The starting design was a 126-residue nanobody against the curli assembly protein CsgC from Sphingomonadaceae. It lay across the target's β-strands and bound, in the model, almost entirely through its CDR3 loop. Nothing was measured: every structure and outcome here came from prediction.

Target sequence: MGAMRWMILPLAILSGATPMHAKPKPARPVEAVLTPQGDMDVLTVRGLSPVAVTGSYALRVISGAHAGNQAVQRGRVHLAANQPATFVTLRLTQFQSAELTVQIDGQPGYDQRVTPAR

Starting nanobody, numbered sequentially along the chain rather than by an antibody scheme: EVQLVESGGGLVQAGDSLRLSCTASGRTISTPTVAWFRQAPGKEREFVSVIRWSDGDTDYADSVRGRFSISADSAKNTVYLQMNSLKPEDTAVYYCAVMPFDIIDGASNPDAYAHWGQGTQVTVSS

Co-folded model of the target and the binder:
């Protein structure tokens, strides 16, 4: 019976194709985007994720020269899969720096720092 | 921290007018955004109106546009909501909310606000 031709080995070839769907998820679905506008800045907090996620963010803005001159804007994150969202768009004057802190439910938190170009 | 106190609510008849006040205590924010929201029983909070103190720019929910007017008095650190031509569907607890930034977009989302007053009841009977 040396004519039994069904080499069961095509299975090994298919196993190599299976791992390609094991791609990493987006690490940072929420971001701050800074757009200069003359002597002001426009800061947008926006989101996009390939899977639905929930969470929260906090945006701490440091302005002016005096100590303790900071303000915090907070919001909830509700993103549907592949649907872009804008959470807030702010106009900032005399902006020194901002730090966005994001917590996506079930994931480690992360930070993003933005500074004006001057 | 900022503390917000709403006042001016009450019971009125359909067609009446009422003026709500929102007074902030604590630190004055030179370019704050102040919004009014309302919540009827069994419903989620819905946006009513917003004002930016820096330029006086305003916006309104479609359901109140032309009937309600938002304004600010910086000397009194107070924002007003003038409500004209009131309808029974305007019955709700009215809340003011503040953020310390000059907002361009996202003002209608209650999730964008972390500082809220305790609310004032408005009841409009038919």
């Amino acid at each position: 019976m040396g004519a039994m031709r069904w080499m069961i080995l095509p299975l090994a070839i298919l196993s190599g194709a299976t791992p390609m769907h094991a791609k990493p998820k987006p690490a940072r679905p929420v971001e701050a985007v800074l757009t200069p506008q003359g002597d002001m800045d426009v800061l947008t907090v926006r989101g996009l994720s390939p899977v639905a996620v929930t969470g929260s963010y906090a945006l701490r803005v440091i302005s002016g020269a005096h100590a303790g001159n900071q303000a915090v804007q907070r919001g909830r994150v509700h993103l549907a899969a592949n649907q872009p969202a804008t959470f807030v768009t702010l106009r900032l004057t005399q902006f020194q720096s901002a730090e966005l802190t994001v917590q996506i439910d079930g994931q480690p938190g992360y930070d993003q720092r933005v500074t004006p170009a001057r | 921290e900022v503390q917000l106190v709403e006042s001016g609510g009450g019971l009125v008849q359909a067609g009446d007018s009422l003026r709500l006040s929102c007074t902030a205590s604590g630190r004055t924010i030179s370019t704050p955004t102040v919004a009014w929201f309302r919540q009827a029983p069994g419903k989620e909070r819905e946006f009513v109106s917003v004002i930016r103190w820096s330029d006086g720019d305003t916006d309104y929910a479609d359901s109140v546009r032309g009937r309600f007017s938002i304004s600010a008095d910086s000397a009194k650190n107070t924002v007003y909501l003038q409500m004209n031509s009131l309808k029974p569907e305007d019955t709700a607890v009215y809340y003011c909310a503040v953020m310390p930034f000059d907002i361009i977009d996202g003002a209608s989302n209650p999730d964008a606000y972390a500082h809220w007053g305790q609310g004032t009841q408005v009841t409009v009977s038919s």

Binder D102, I104 and D105 paired backbone to backbone with target R91 and T89, much like an added strand. Binder F101 and I103 covered a largely hydrophobic patch that included target V61, A71, V88, L90 and L92. Further along CDR3, D111, A112 and A114 met target R76, Q73 and R74, respectively. From CDR2, D55 formed a salt bridge with target R91, while R52 placed a like charge close to it. Each variant was built on the current lead, the best design up to that point, and compared with it.

The first variant, D111N, replaced the aspartate that rested against target R76. It was predicted to leave the binder less able to bind the target. No reliable binding pose emerged, so the new contacts were unknown. Asparagine keeps the shape of aspartate but drops its charge, which suggested that attraction to the arginine mattered.

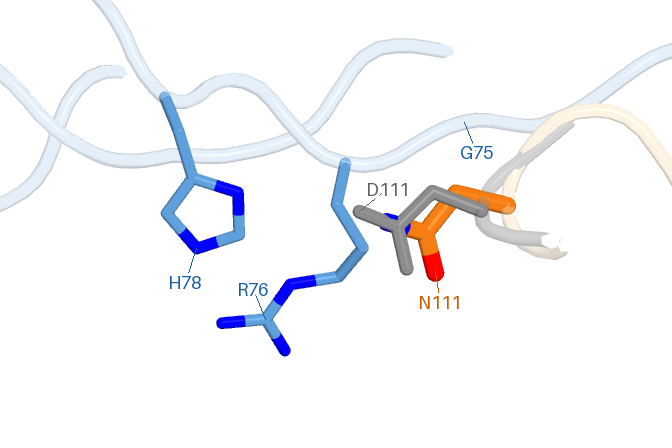
D111N laid onto the starting pose near target G75, R76 and H78, with the old side chain gray, the new one orange and target residues blue. Each close-up shows one of several predicted models, with close polar atoms joined by dashes; the text goes by what most predictions agree on, which may be fewer bonds.

M99N/F101L/D111N combined that substitution with two earlier in CDR3. M99 had only grazed target Q73 and L90, whereas F101 had packed against target V61, A71, V72, Q73, L90 and L92. The modelled interaction was severely undermined, and the binder could not be placed with confidence. A polar asparagine beside the hydrophobic patch may have added to the cost of neutralizing position 111, but the substitutions could not be separated.

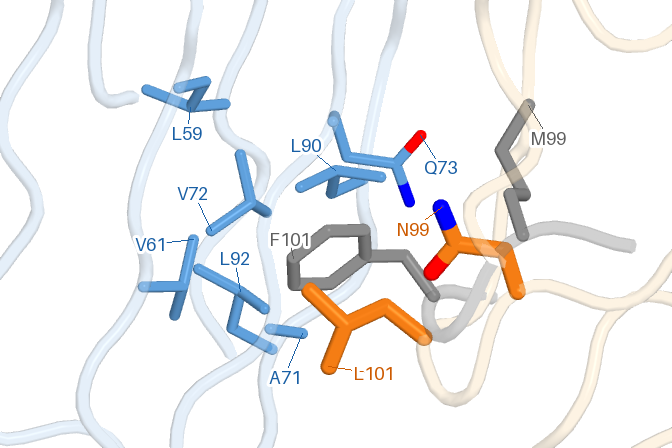
F101L and M99N with target V61, A71, Q73, L90 and L92.

R52F/D105L removed the CDR2 arginine near target R91 and changed a residue whose backbone hydrogen-bonded to target T89. This pair fell far short of the current lead in the predictions and gave no dependable pose. Removing a like charge might have been expected to help, so the starting contacts did not explain the loss, and neither substitution could be singled out.

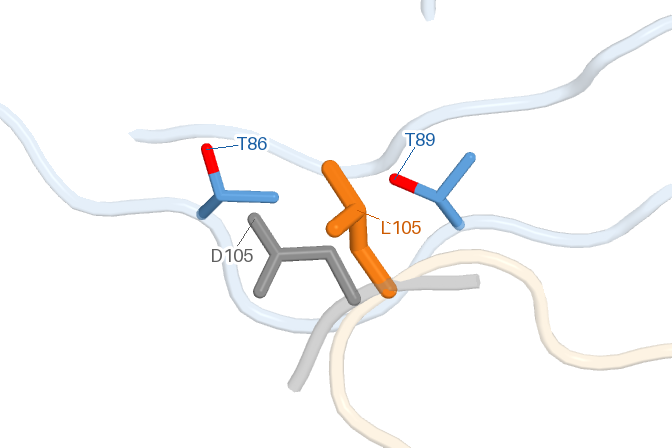
D105L beside target T86 and T89.

D111N/A112L/A114S altered the far end of CDR3, where D111 touched target R76, A112 made a backbone hydrogen bond to target Q73, and A114 leaned on target R74. The computed verdict was greatly reduced binding, with the pose unresolved. Since the drop exceeded that of D111N alone, the other changes probably contributed. Leucine may have been too bulky for a position so near the target strand.

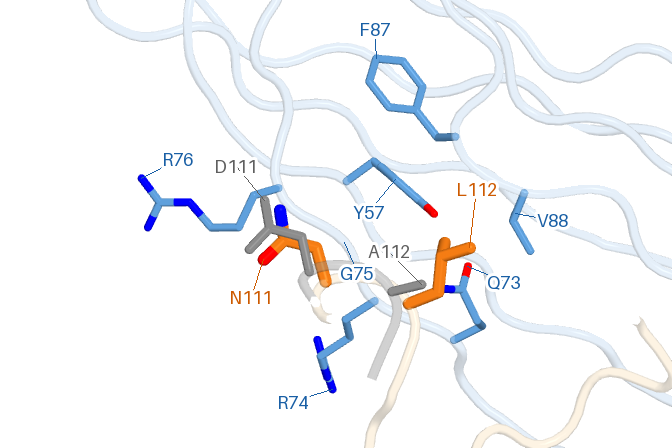
A112L and D111N laid onto the starting pose, with target Q73, R74, G75 and R76.

I103Y put an aromatic ring in place of the isoleucine that sat against target V88 and L90. This variant was expected to bind much less well, and it had no trustworthy pose. As a lone substitution, it pointed directly at position 103. A compact aliphatic side chain likely suited those nonpolar neighbours better than a long ring with a hydroxyl.

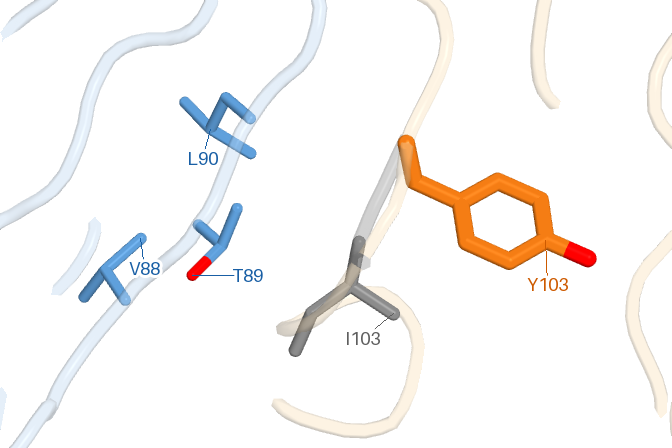
I103Y next to target V88, T89 and L90.

D111Q offered a longer amide at the position facing target R76. It weakened the predicted interaction and left the binder's placement uncertain. Both neutral amides had now fared worse than aspartate, consistent with a preference for negative charge here.

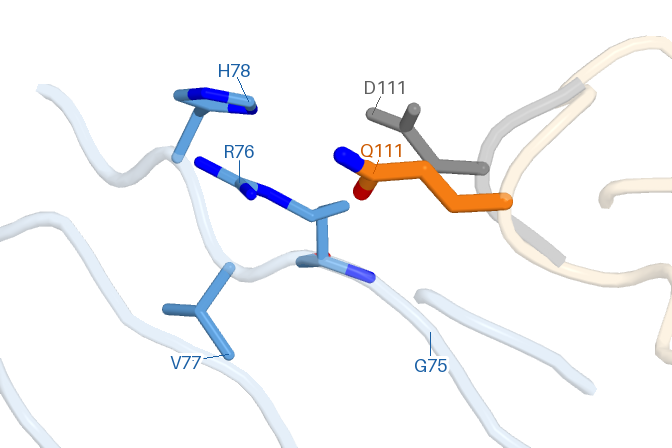
D111Q laid onto the starting pose near target G75, R76, V77 and H78.

M99A/F101L/D111N trimmed the methionine at the edge of target Q73 and L90, shrank the phenylalanine on the hydrophobic patch, and neutralized the aspartate by target R76. The set underperformed the current lead in the model, again without a credible pose. D111N could have accounted for a loss of this kind by itself. The otherwise identical variant with M99N had dropped further, suggesting that position 99 accepted a nonpolar side chain more readily than asparagine.

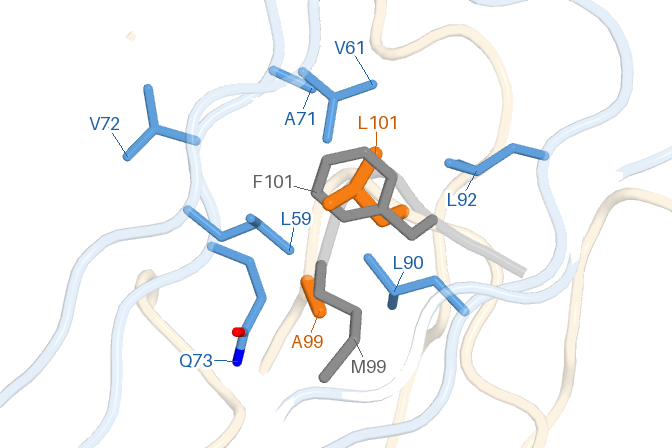
F101L and M99A with target V61, A71, Q73, L90 and L92.

R52Q/M99L/G106M changed the arginine near target R91, the methionine skimming target Q73 and L90, and a glycine in slight contact with target F87. The prediction was sharply reduced binding, with no convincing pose. Glycine permits backbone angles that methionine disfavors, so the loop may have been distorted. However, both variants lacking R52 had done badly, and its loss was another possible cause.

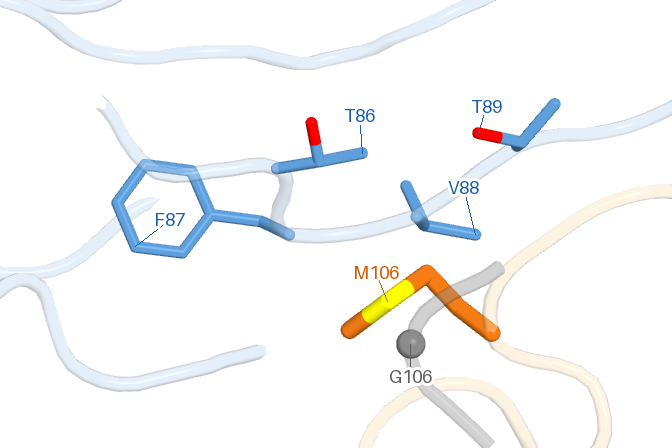
G106M near target T86, F87, V88 and T89.

D102Y replaced an aspartate that engaged target R91 through a backbone hydrogen bond, packing and a salt bridge. The variant was predicted to be better able to bind and became the current lead. Y102 gave up the salt bridge but kept the backbone bond and packing, plausibly because an aromatic ring lies well against arginine.

Other contacts shifted too. Binder R52 no longer crowded target R91, D105 gained a hydrogen bond to target T89, and D111 gained contacts with target G75 and the R76 backbone, while F101 eased away from target V72 and Q73. The benefit may therefore have been spread along the interface.

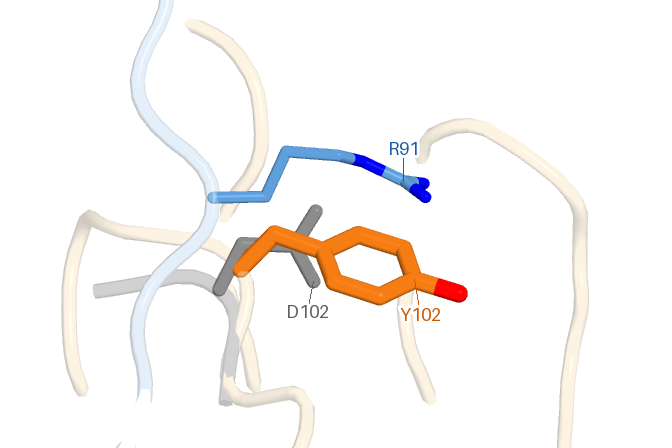
D102Y beside target R91.

On the D102Y lead, D105I changed a residue that now packed on target T89 and hydrogen-bonded to it through both backbone and side chain. The modelled interaction was reinforced, and D105I was carried forward. I105 retained the backbone bond and packing, and binder I103 gained contact with target L90, although D111 lost its salt bridge and backbone bond to target R76 and its contact with target G75. Isoleucine is β-branched and favors strand geometry, which may have steadied the pairing. Leucine had been tried here only together with R52F, so it offered no clean comparison.

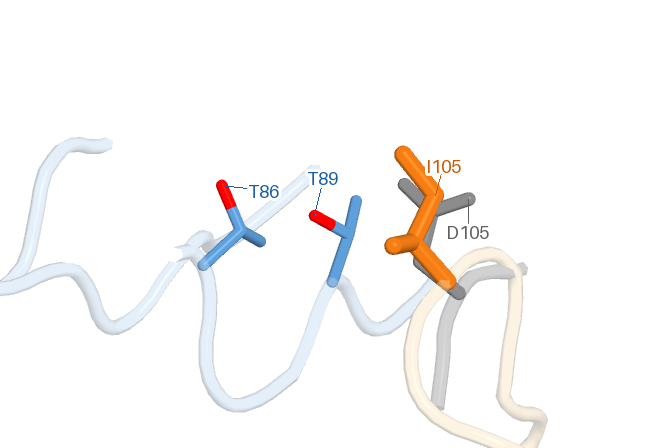
D105I beside target T86 and T89.

D55F/Y102A changed two residues around target R91: D55 by now only brushed it, while Y102 packed on it and paired with its backbone. Predicted binding fell far below that of the current lead, and no pose could be trusted. Alanine offers arginine neither a broad surface nor an opposite charge, and phenylalanine removed a nearby acid. Either change could have been responsible.

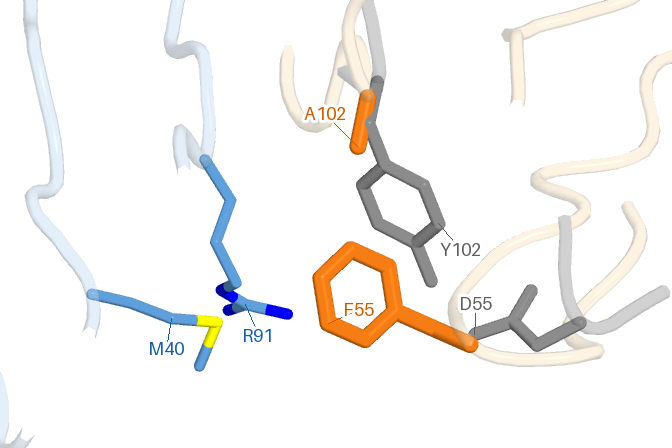
Y102A and D55F with target M40 and R91.

M99I/F101L revisited M99, which was just touching target L90, and F101, which spanned target V61, A71, V72, Q73, L90 and L92. The computed verdict was improved binding, and both substitutions joined the current lead. I99 packed against target Q73, while L101 held target V61, A71, Q73 and L90 but let go of V72 and L92. The two aliphatic side chains may have fitted better as a pair, though neither was tested alone. Leucine was evidently acceptable at 101 in this setting, so the earlier losses involving F101L may have come from the accompanying substitutions.

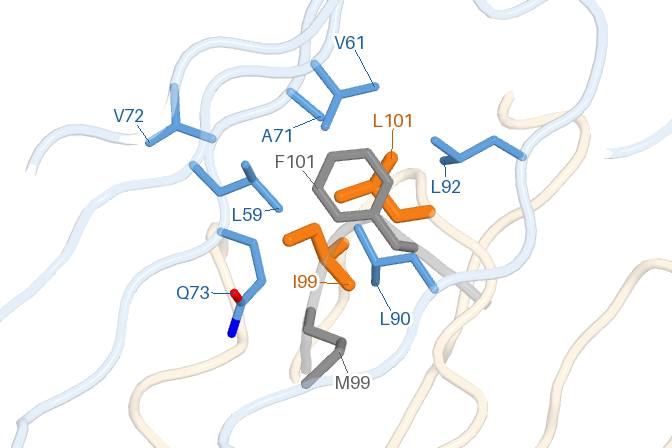
F101L and M99I with target V61, A71, Q73, L90 and L92.

Y102E put an acid in place of the tyrosine that lay against target R91 and bonded to its backbone. This was expected to leave the binder far less able to bind. E102 kept the backbone bond and packing and added a salt bridge, while binder I104 lost contact with target L90. Those changes hardly explained so large a drop, but a salt bridge alone was no guarantee of a better prediction.

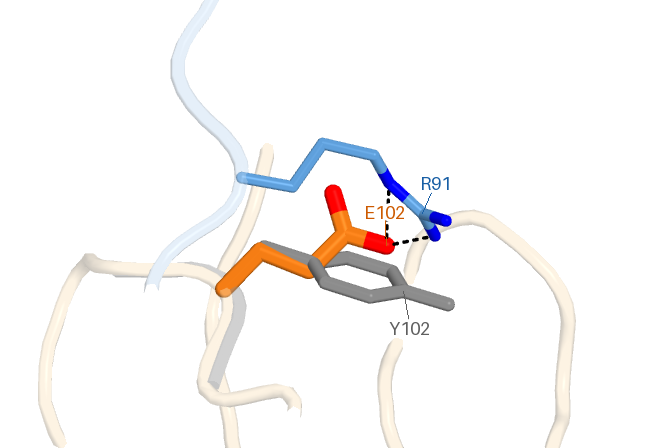
Y102E beside target R91.

P100Y/Y102E/A112S made the same substitution opposite target R91, along with changes to P100, which packed on target A71, and A112, now only lightly touching target Q73 and R74. The predicted interaction was strengthened, and this variant became the current lead. Y100 made a backbone hydrogen bond to target N69, and binder R27 in CDR1 also bonded to that residue. S112 packed against target Q73 and hydrogen-bonded to it. E102 again formed its salt bridge, and I104 again lost target L90.

Because Y102E alone had been so costly, the recovery pointed to P100Y, A112S or both. Replacing proline frees a backbone NH and loosens the loop, while serine adds a hydroxyl with little bulk.

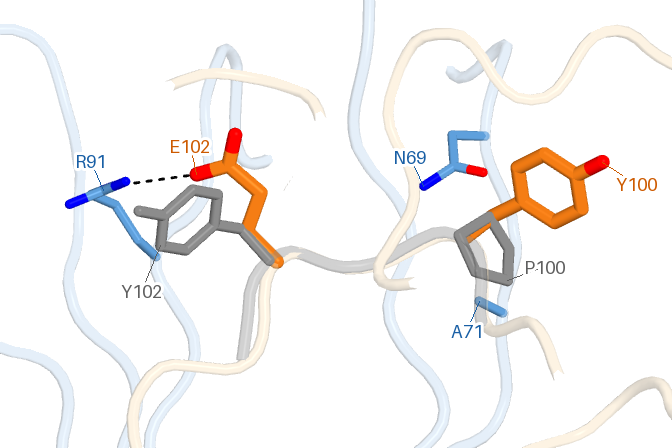
Y102E and P100Y with target N69, A71 and R91.

D55Q/I105Q replaced D55, once more in a salt bridge with target R91, and I105, which packed on target T89 and paired with its backbone. The variant roughly matched the current lead in predicted binding and was not adopted. Q55 made only marginal contact with target R91. Q105 preserved the backbone bond, packed against target T86 and T89, and added a hydrogen bond to T89. These gains may have offset the lost salt bridge, or both changes may have mattered little.

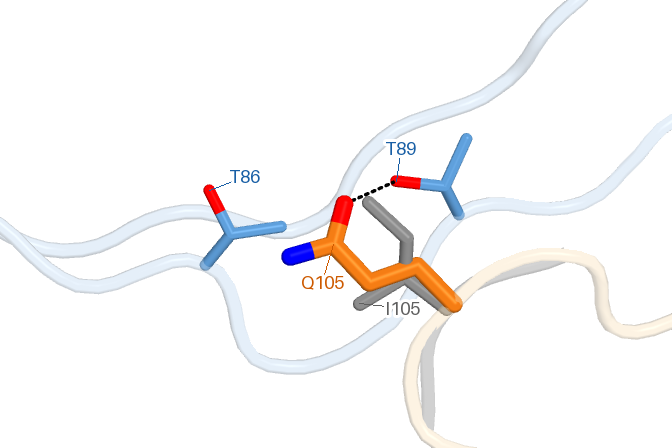
I105Q beside target T86 and T89.

The best design overall was the lead produced by P100Y/Y102E/A112S. Relative to the start it carried M99I/P100Y/F101L/D102E/D105I/A112S, all in CDR3. It was predicted to bind far better than the starting design, with a confidently modelled interface.

Final sequence: EVQLVESGGGLVQAGDSLRLSCTASGRTISTPTVAWFRQAPGKEREFVSVIRWSDGDTDYADSVRGRFSISADSAKNTVYLQMNSLKPEDTAVYYCAVIYLEIIIGASNPDSYAHWGQGTQVTVSS

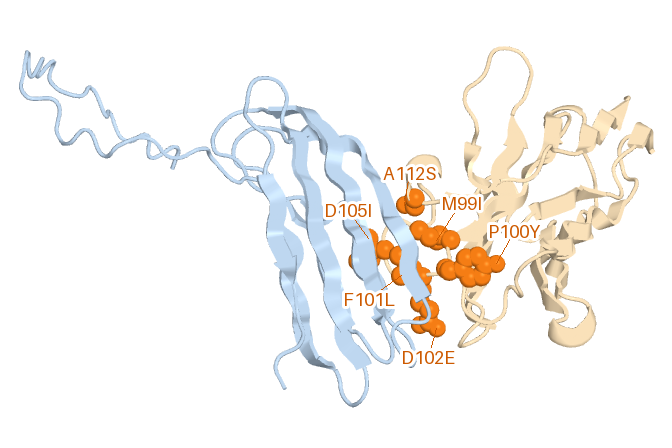
The final complex, with the target pale blue, the binder pale orange and the side chains that differ from the start as orange spheres.

Against this target, the predictions favored a CDR3 that paired its backbone with target T89 and R91 through binder positions 102, 104 and 105. Position 105 accepted isoleucine or, alongside D55Q, glutamine. Aliphatic side chains suited binder positions 99, 101, 103 and 104, covering target V61, A71, Q73, T89 and L90. Opposite target R91, position 102 did well with tyrosine, and with glutamate only when accompanied by Y100 and S112, which bonded to target N69 and Q73. Aspartate was preferred at 111, facing target R76.

The clearest things to avoid were tyrosine at 103, a neutral amide at 111 and Y102E on its own. Asparagine at 99 also looked unfavorable. Replacing R52, adding bulk at 106 or 112, and D55F/Y102A all went with large predicted losses, though these changes were only ever tried in combination.